# Designing a minibinder for anhydro-N-acetylmuramic acid kinase

The target is anhydro-N-acetylmuramic acid kinase from Devosia, possibly just one domain of it.

Target sequence: MTPLPEADRLVFRRFQTSDQADVRAMFADDYAAQFYPTYQDQAAALRWIDWNLDNYREYGFGLWAICDKSGAFVGDCGLTWQNTDRGRQLELGYHVTQNHRGHGYAIEAGRAVLAWGWDNTDAPDIVSIVAPENMASIRSATRLHQGCRSYTKADGSRRLLFYTTRPGLLED

Starting minibinder: NSSDDDIVGVLILRDADGKILEVLRVDLNEETNDWDAYPYDVKTKILEDTPYNLTHAEYLDYLAQGAEVKPVHLANLAAFLQKL

The two are predicted to dock like this:
């Protein structure tokens, strides 16, 4: 059994269906609703949790719940497969609830997950895909990754792709 | 957290032949959501010490032209720029 990522101020755990209220609240706040509108109702939150449960079963990873040392729900951080203009790439995803933003939790969690990903997958790179208007995510992704480029999705929308290459794999 | 605040972006635009067209140190201004941009001249190796405001739209336009942004710790910035 692969241990979960470890961080200084945060505890990682797998999502459970009983987390649906916290998940709904995380995506329903004024900021998150601009970028993640699909997950604001109860049924959508459950489908999002089920998607992660399926990822854990199929791949051994997904988005994990992150909590502080008191057990309070902080948000999520983890790894999922995503389609990009260059095929399937492993994405580092993160979300922090409104009342926990501004404390560096996304960066702390993201670094722990990146380290976990290098140790527990064979991915040559890890990316974060960010809407160009999502300044909070751009700030965090800039701190977490080695570089950034843009691409256009099939539906015509623009995305920023932040990327990190596996340590020691390629310099050129 | 202060070491994380010491990371800056280096935006590099190249032409189709790989020739550098523009190099900017870019720092997100969290009050405006625009960027403080410091031009770097590859030939003279001088990084400007007075920024101009690069709007977020202009930043995105650089990326649409094919620019890439490399995060660099301030302590390594001079060495990174020297290699360009």
């Amino acid at each position: 059994m692969t241990p979960l990522p470890e961080a200084d101020r945060l505890v990682f755990r797998r999502f459970q269906t009983s987390d649906q209220a916290d998940v709904r609240a995380m995506f329903a706040d004024d900021y998150a609703a601009q970028f993640y509108p699909t997950y604001q109702d109860q049924a959508a939150a459950l489908r999002w949790i089920d998607w992660n449960l399926d990822n854990y079963r199929e791949y051994g990873f997904g988005l994990w719940a992150i909590c502080d040392k008191s057990g309070a729900f902080v948000g999520d951080c983890g790894l999922t497969w995503q389609n990009t203009d260059r095929g399937r790439q492993l994405e580092l995803g993160y979300h922090v609830t409104q009342n926990h933003r501004g404390h560096g939790y996304a960066i702390e969690a993201g670094r722990a997950v990146l380290a976990w990903g290098w140790d527990n997958t064979d991915a040559p790179d890890i990316v974060s895909i960010v809407a160009p208007e999502n300044m909070a995510s751009i700030r965090s992704a800039t701190r977490l990754h080695q570089g950034c480029r843009s691409y256009t999705k099939a539906d015509g929308s623009r995305r920023l792709l932040f990327y990190t290459t596996r340590p020691g794999l390629l310099e050129d | 957290n202060s070491s994380d605040d010491d990371i800056v972006g280096v935006l590099i635009l190249r032409d189709a032949d790989g020739k550098i067209l523009e190099v900017l140190r870019v720092d997100l201004n969290e009050e405006t959501n625009d960027w403080d941009a410091y031009p770097y001249d590859v030939k003279t190796k001088i990084l400007e010490d007075t920024p101009y405001n690069l709007t977020h739209a202009e930043y995105l336009d650089y990326l649409a032209q094919g620019a890439e942004v490399k995060p660099v710790h301030l302590a390594n910035l001079a060495a990174f720029l020297q290699k360009l």

Nothing here was measured in a lab: all structures and effects on binding are model predictions.

## Helix 2, a loop and strand 6

The first variant carried A64K, in the binder's helix 2, where the alanine just grazed target S150 and R158. Relative to the starting design, our initial baseline, the predicted association was about the same. The lysine lay against R158, but any benefit from its longer reach may have been offset by bringing two positive charges together. The alanine stayed.

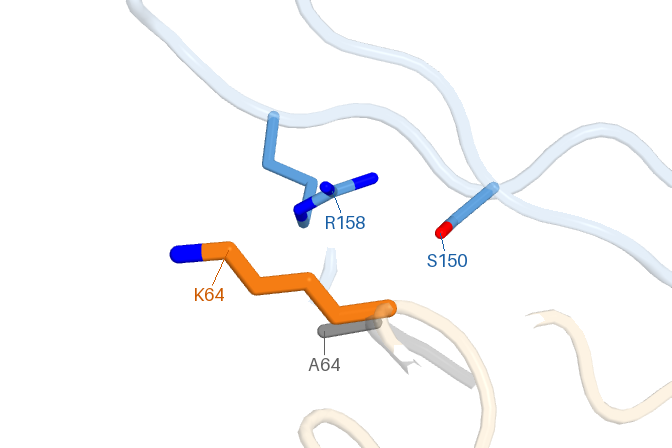
Binder change A64K beside target S150 and R158, with the old side chain in gray, the new one in orange and target residues in blue. Only one of the repeated predictions is pictured each time, with dashes for its possible hydrogen bonds; the text counts only contacts that most of the models share.

E30I replaced a loop glutamate that rested against target R139 and formed a salt bridge with it. The predicted verdict was destabilizing for binding. The model could not place this variant reliably, so its contacts are unknown. Isoleucine cannot pair with an arginine's charge, which is a plausible reason for the loss.

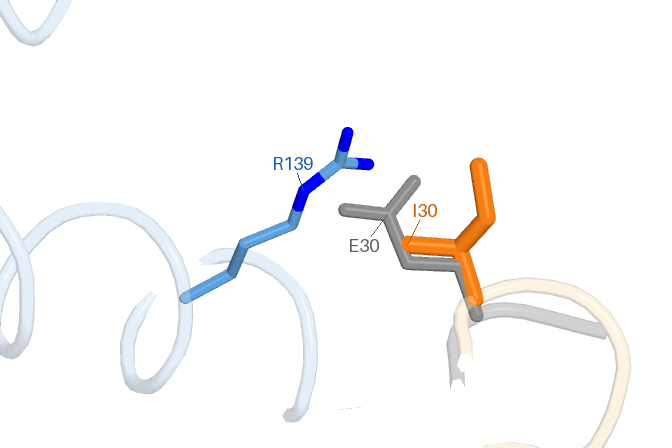
Binder change E30I near target R139.

Back in helix 2, L63Q changed a leucine that made a backbone hydrogen bond to target S150. In prediction, this was a major setback, again with no trustworthy bound structure. Glutamine has the same backbone groups, so that bond offers no direct explanation. Perhaps the greasy leucine helped hold the helix in position.

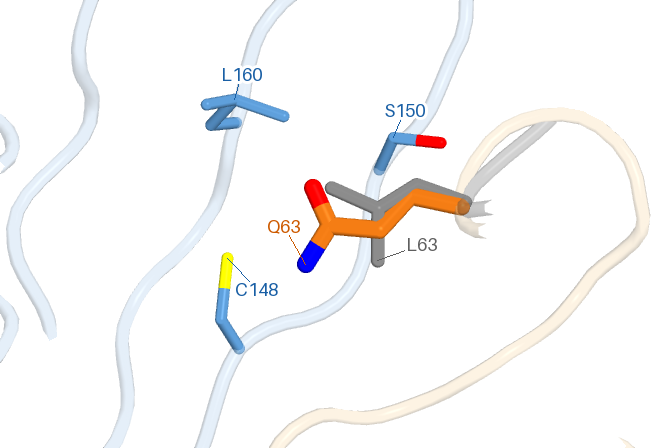
Binder change L63Q near target C148, S150 and L160.

E68K reversed the charge of a strand 6 residue that hydrogen-bonded to target Y163. Modelling suggested poorer binding and left the pose uncertain. Target R86 and R149 are nearby, so a positive side chain was probably unwelcome. The starting design remained the baseline.

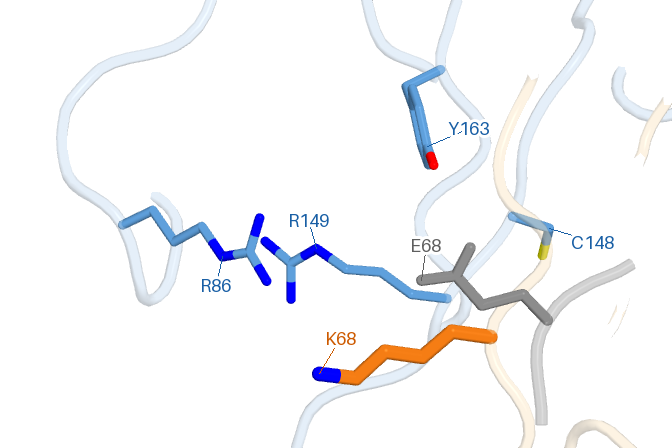
Binder change E68K with target R86, C148, R149 and Y163.

## The target's M135 helix and its neighbors

L28M altered a leucine in the binder's strand 2 that leaned on M135 and R139 of a target helix. Relative to the baseline, it greatly strengthened the predicted association and was carried forward.

The methionine kept both contacts and also reached target I138. Elsewhere, binder W35 picked up target M135, and binder P71 met target T142. Methionine is about as large as leucine but unbranched and more flexible, which likely let it settle along the helix and allowed its neighbors to draw closer.

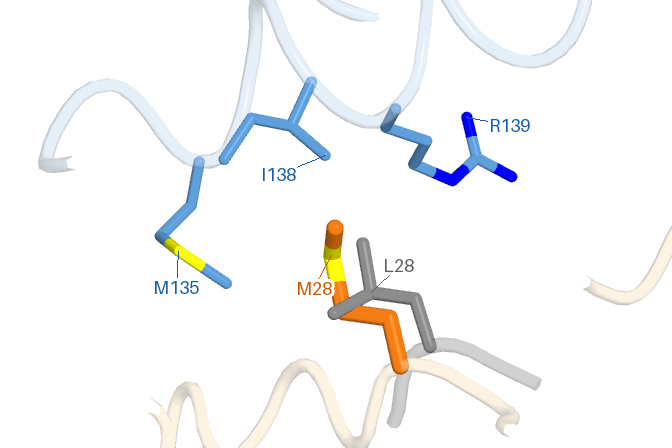
Binder change L28M against target M135, I138 and R139.

The next variant was D61R/P71Q. The aspartate, in helix 2, had only brushed target R158, while the proline, in strand 6, sat against target T142 and Q146. The pair was predicted to stabilize binding, and both changes entered the baseline.

Binder R61 found no lasting partner on the target. Q71 kept the proline's contacts, added target H145 and formed a backbone-to-backbone hydrogen bond with Q146. Binder N33 also gained a hydrogen bond to target R139, while binder W35 let go of M135. The new backbone bond is an attractive explanation, since glutamine has the amide hydrogen that proline lacks, but neither change was tested alone, so the credit cannot be assigned.

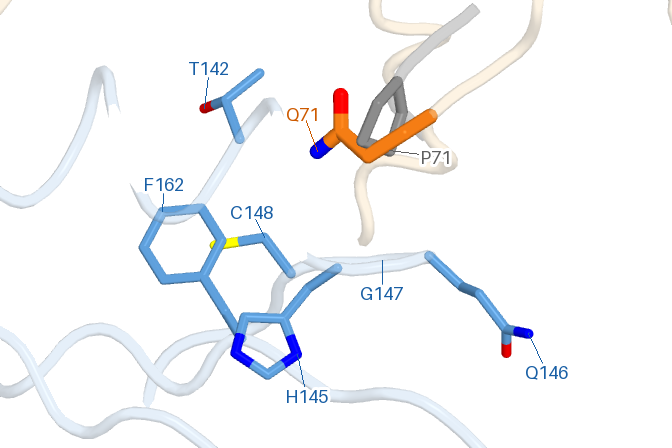
Binder change P71Q with target T142, H145, Q146, G147, C148 and F162.

A64V revisited the helix 2 alanine, which by now rested on target R158. The computed result was a setback. Valine touched the same arginine, so the contacts do not explain the difference. One possibility is that valine, which branches close to the backbone, suits a helix less well than alanine or the lysine tolerated earlier.

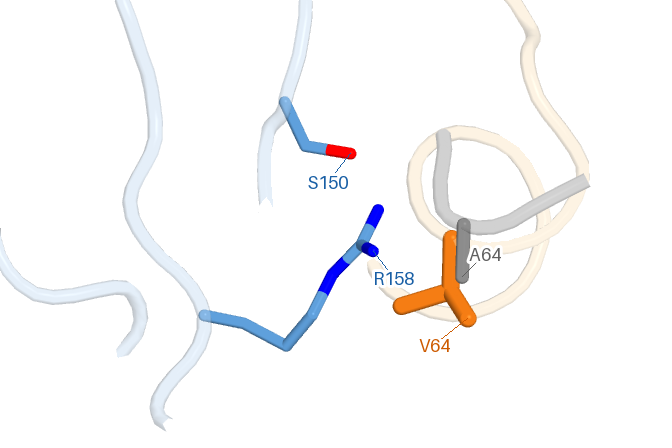
Binder change A64V beside target S150 and R158.

## Along the binder's strand 6

K70H replaced a lysine that hydrogen-bonded to target Y163. The model suggested essentially unchanged binding, and the lysine was retained. Histidine made only glancing contact with target Q146, G147 and Y163, implying that the lysine's hydrogen bond was not crucial.

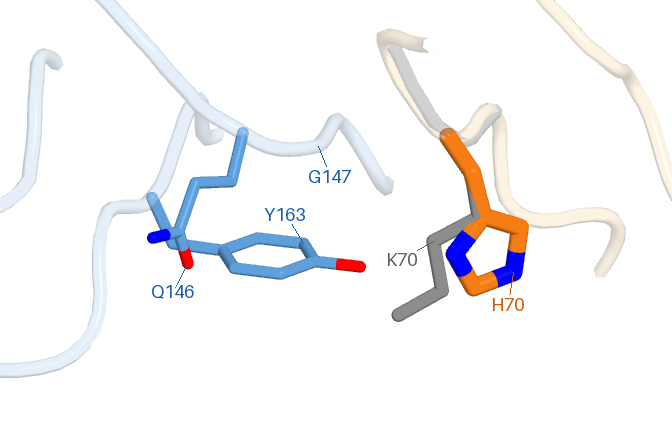
Binder change K70H near target Q146, G147 and Y163.

K70P put proline in place of that same Y163-bonded lysine. Compared with the baseline, it weakened the predicted association. The proline only skimmed target Q146 and G147, and neighboring binder Q71 lost touch with target T142. Since histidine had given up the Y163 bond without penalty, the likelier culprit was proline's constrained backbone disturbing the strand.

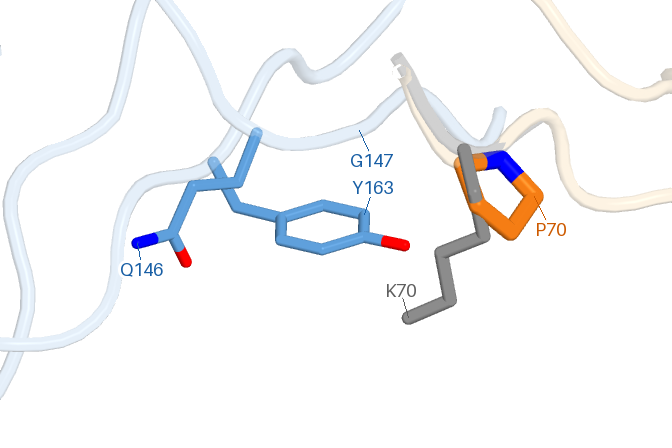
Binder change K70P near target Q146, G147 and Y163.

V69Y enlarged a valine whose backbone was hydrogen-bonded to the backbone of target C148. The verdict from the model was strongly destabilizing for binding.

The tyrosine preserved that bond and pressed against target T142, G147 and C148, and binder Q71 gained a hydrogen bond to the T142 backbone. Farther away, however, binder M28 lost target M135 and I138, and binder E30 no longer rested on R139. The bulky ring probably wedged the binder away from the target helix, so its local gains came at a high price.

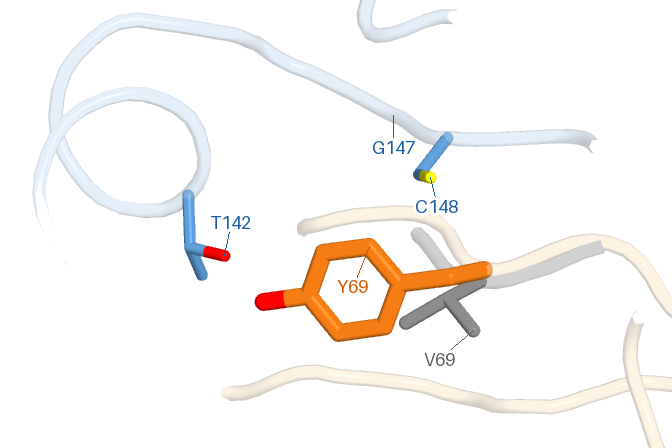
Binder change V69Y against target T142, G147 and C148.

Q71F changed the glutamine that contacted target T142, H145 and Q146 and paired with the Q146 backbone. This was a predicted improvement, and it became the baseline.

Phenylalanine gave up H145 but kept T142, Q146 and the backbone bond, while extending to target G147, C148 and F162. Its flat, nonpolar ring seems well suited to covering this patch, where glycine leaves room and the target offers an aromatic partner of its own.

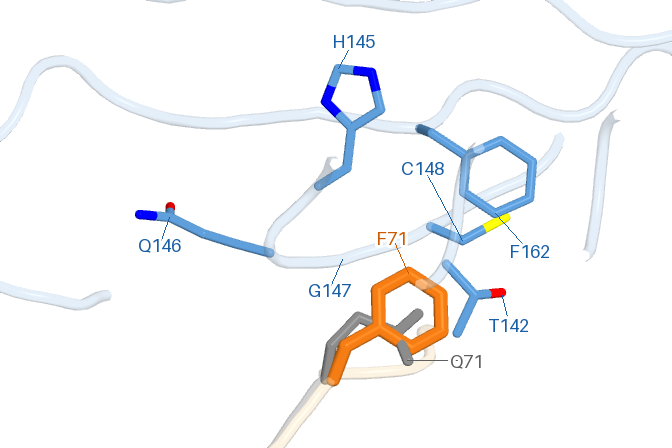
Binder change Q71F among target T142, H145, Q146, G147, C148 and F162.

F71W put a larger ring on that patch of target T142, Q146, G147, C148 and F162. The calculation pointed to poorer binding, so phenylalanine stayed. Tryptophan touched the same residues and kept the backbone bond, leaving no obvious explanation in the contacts. It may simply have been too big for a comfortable fit.

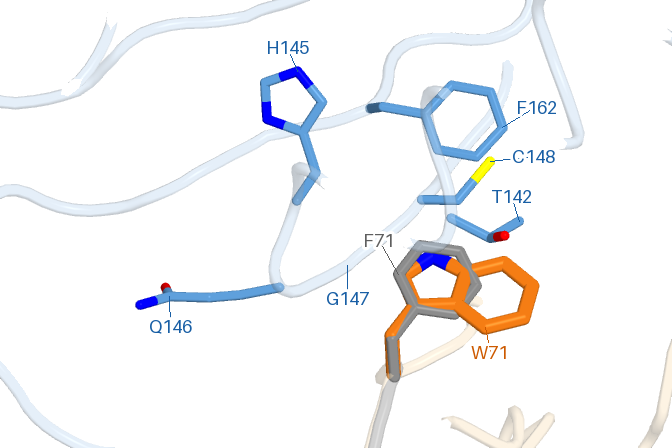
Binder change F71W among target T142, H145, Q146, G147, C148 and F162.

## Helix 1 and the binder's strands

Y40F removed the hydroxyl from a strand 3 tyrosine that had no consistent contact with the target. It left the predicted association much as it was and was not adopted. Phenylalanine did not engage the target either, as one would expect for a conservative swap away from the interface.

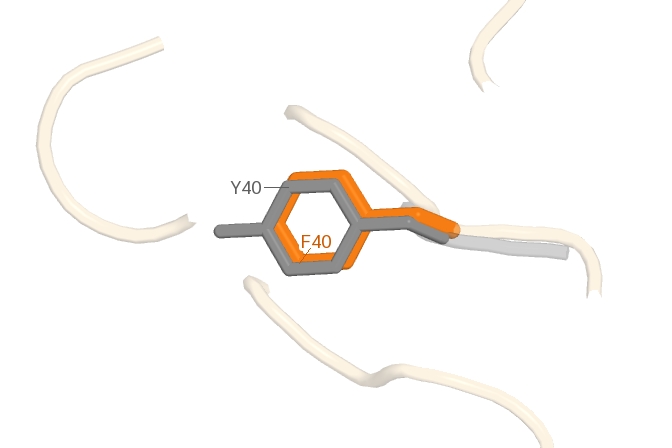
Binder change Y40F, with no target residue close enough to show.

D5H, in helix 1, replaced an aspartate that formed a salt bridge with target R143. The predicted effect on binding was neutral, and the baseline was unchanged. Histidine made no persistent target contact, so the bridge appeared dispensable. Salt bridges exposed to water often contribute little, which may have been the case here.

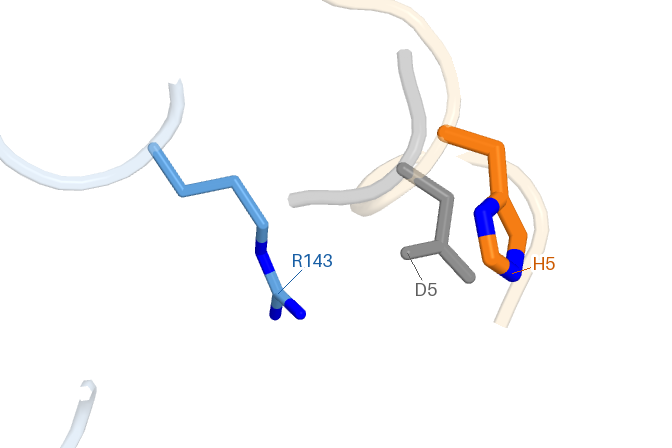
Binder change D5H near target R143.

L21V/H73L combined changes in strands 2 and 6, at two positions with no regular target contact. Together they were a predicted setback.

Binder V21 remained out of contact and L73 just brushed target Q146, yet the binder shifted its pose. Its I7 met target T142 and G147, and its W35 moved from target I138 to M135. Binder D4 lost its salt bridge to target R111, and binder N33 lost M135. The new seating was apparently less favorable, though either change could have caused it.

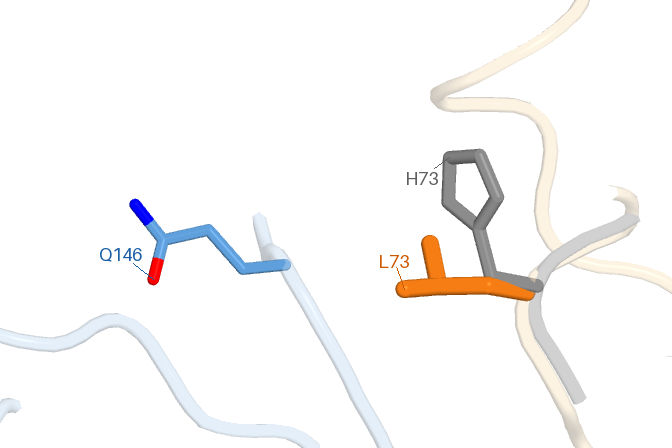
Binder change H73L near target Q146, with the old binder superimposed on the new pose.

## Around target L160, Y163 and I138

L60V shortened a helix 2 leucine that lay against target P132 and L160. Modelling indicated much the same binding, and leucine was kept. Valine still touched P132 but no longer reached L160, suggesting that the latter contact added little.

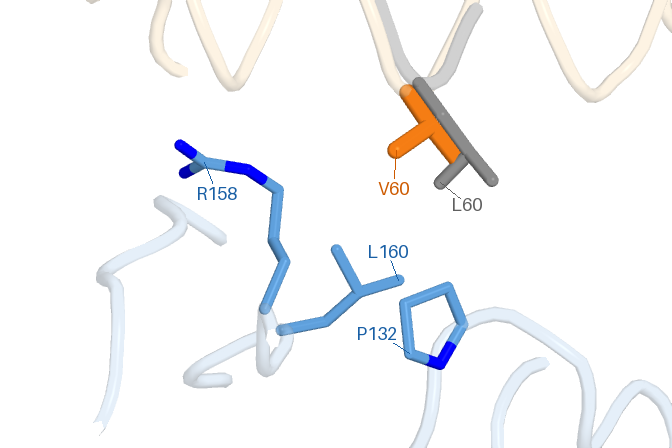
Binder change L60V with target P132, R158 and L160.

E68W replaced the strand 6 glutamate, which now rested on target R149 as well as hydrogen-bonding to Y163. Against the baseline, the predicted association hardly moved, and the change was set aside.

Tryptophan spread across target R86, R149, Y163 and D172, and binder K70 gained a salt bridge to target E171. These additions may have merely compensated for the lost hydrogen bond. Aromatic rings can lie favorably against arginines, which could explain why this site accepted tryptophan but not lysine.

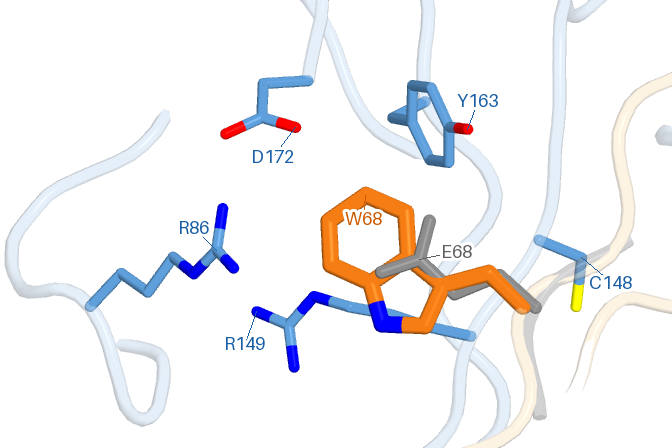
Binder change E68W with target R86, C148, R149, Y163 and D172.

W35V/V69Q changed both the strand 3 tryptophan that lay on target I138 and the strand 6 valine paired with the C148 backbone. The combination was predicted to be severely destabilizing for binding.

Binder V35 no longer held contact with the target, while Q69 kept the backbone bond. Binder M28 lost target M135 and R139, and binder H56 also lost M135. In exchange, binder E30 gained a backbone hydrogen bond to target R139, and binder E68 settled against target Y163. Loosened packing around the target helix is a likely cause, but the two changes cannot be separated.

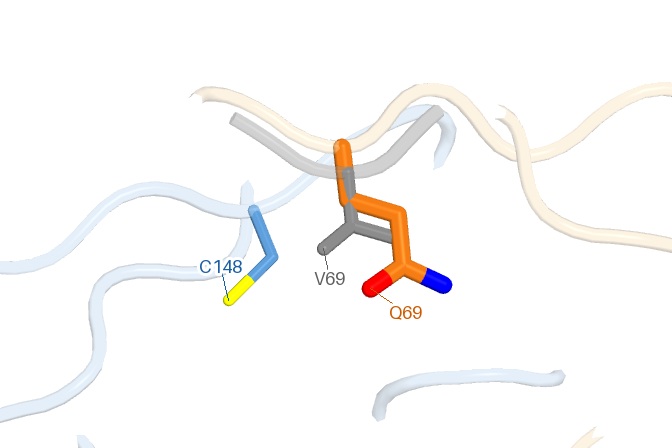
Binder change V69Q beside target C148.

## The interface as a whole

The best design was the Q71F variant, which differed from the start by L28M/D61R/P71F. It was predicted to bind far better than the starting minibinder, with a confidently modelled interface.

Final sequence: NSSDDDIVGVLILRDADGKILEVLRVDMNEETNDWDAYPYDVKTKILEDTPYNLTHAEYLRYLAQGAEVKFVHLANLAAFLQKL

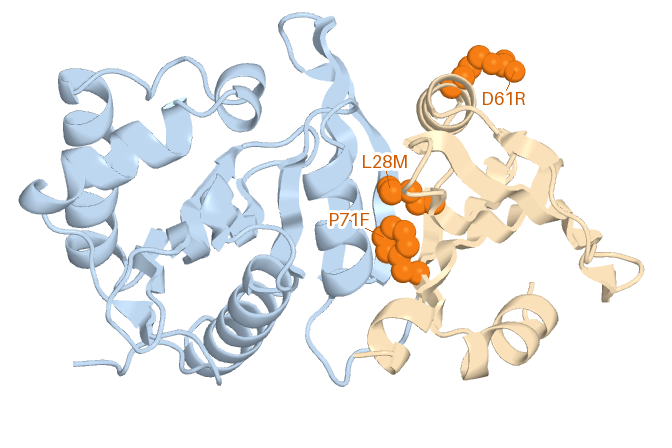
The final complex, with the target in pale blue, the binder in pale orange and side chains that differ from the start as orange spheres.

The predictions favor a binder that covers the target helix at M135, I138 and R139 while pairing its strand 6 backbone with target Q146 and C148. On the helix side, they favor a flexible, nonpolar methionine at binder position 28 and glutamate over isoleucine at 30. Binder N33, W35 and H56 complete that surface, though none was tested alone. On the strand side, they favor a compact valine at 69 and phenylalanine at 71, whose ring reaches target F162 and whose backbone can donate a hydrogen bond. In helix 2, they support keeping leucine at 63 and a helix-friendly residue such as alanine at 64.

Binder positions 5, 40 and 60 tolerated the swaps tried, as did 68 with tryptophan and 70 with histidine. The models argue against glutamine at 63, valine at 64, positive charge at 68, proline at 70 and oversized rings at 69 or 71. Above all, they disfavor gaining contacts along the strand at the expense of the binder's hold on the target helix.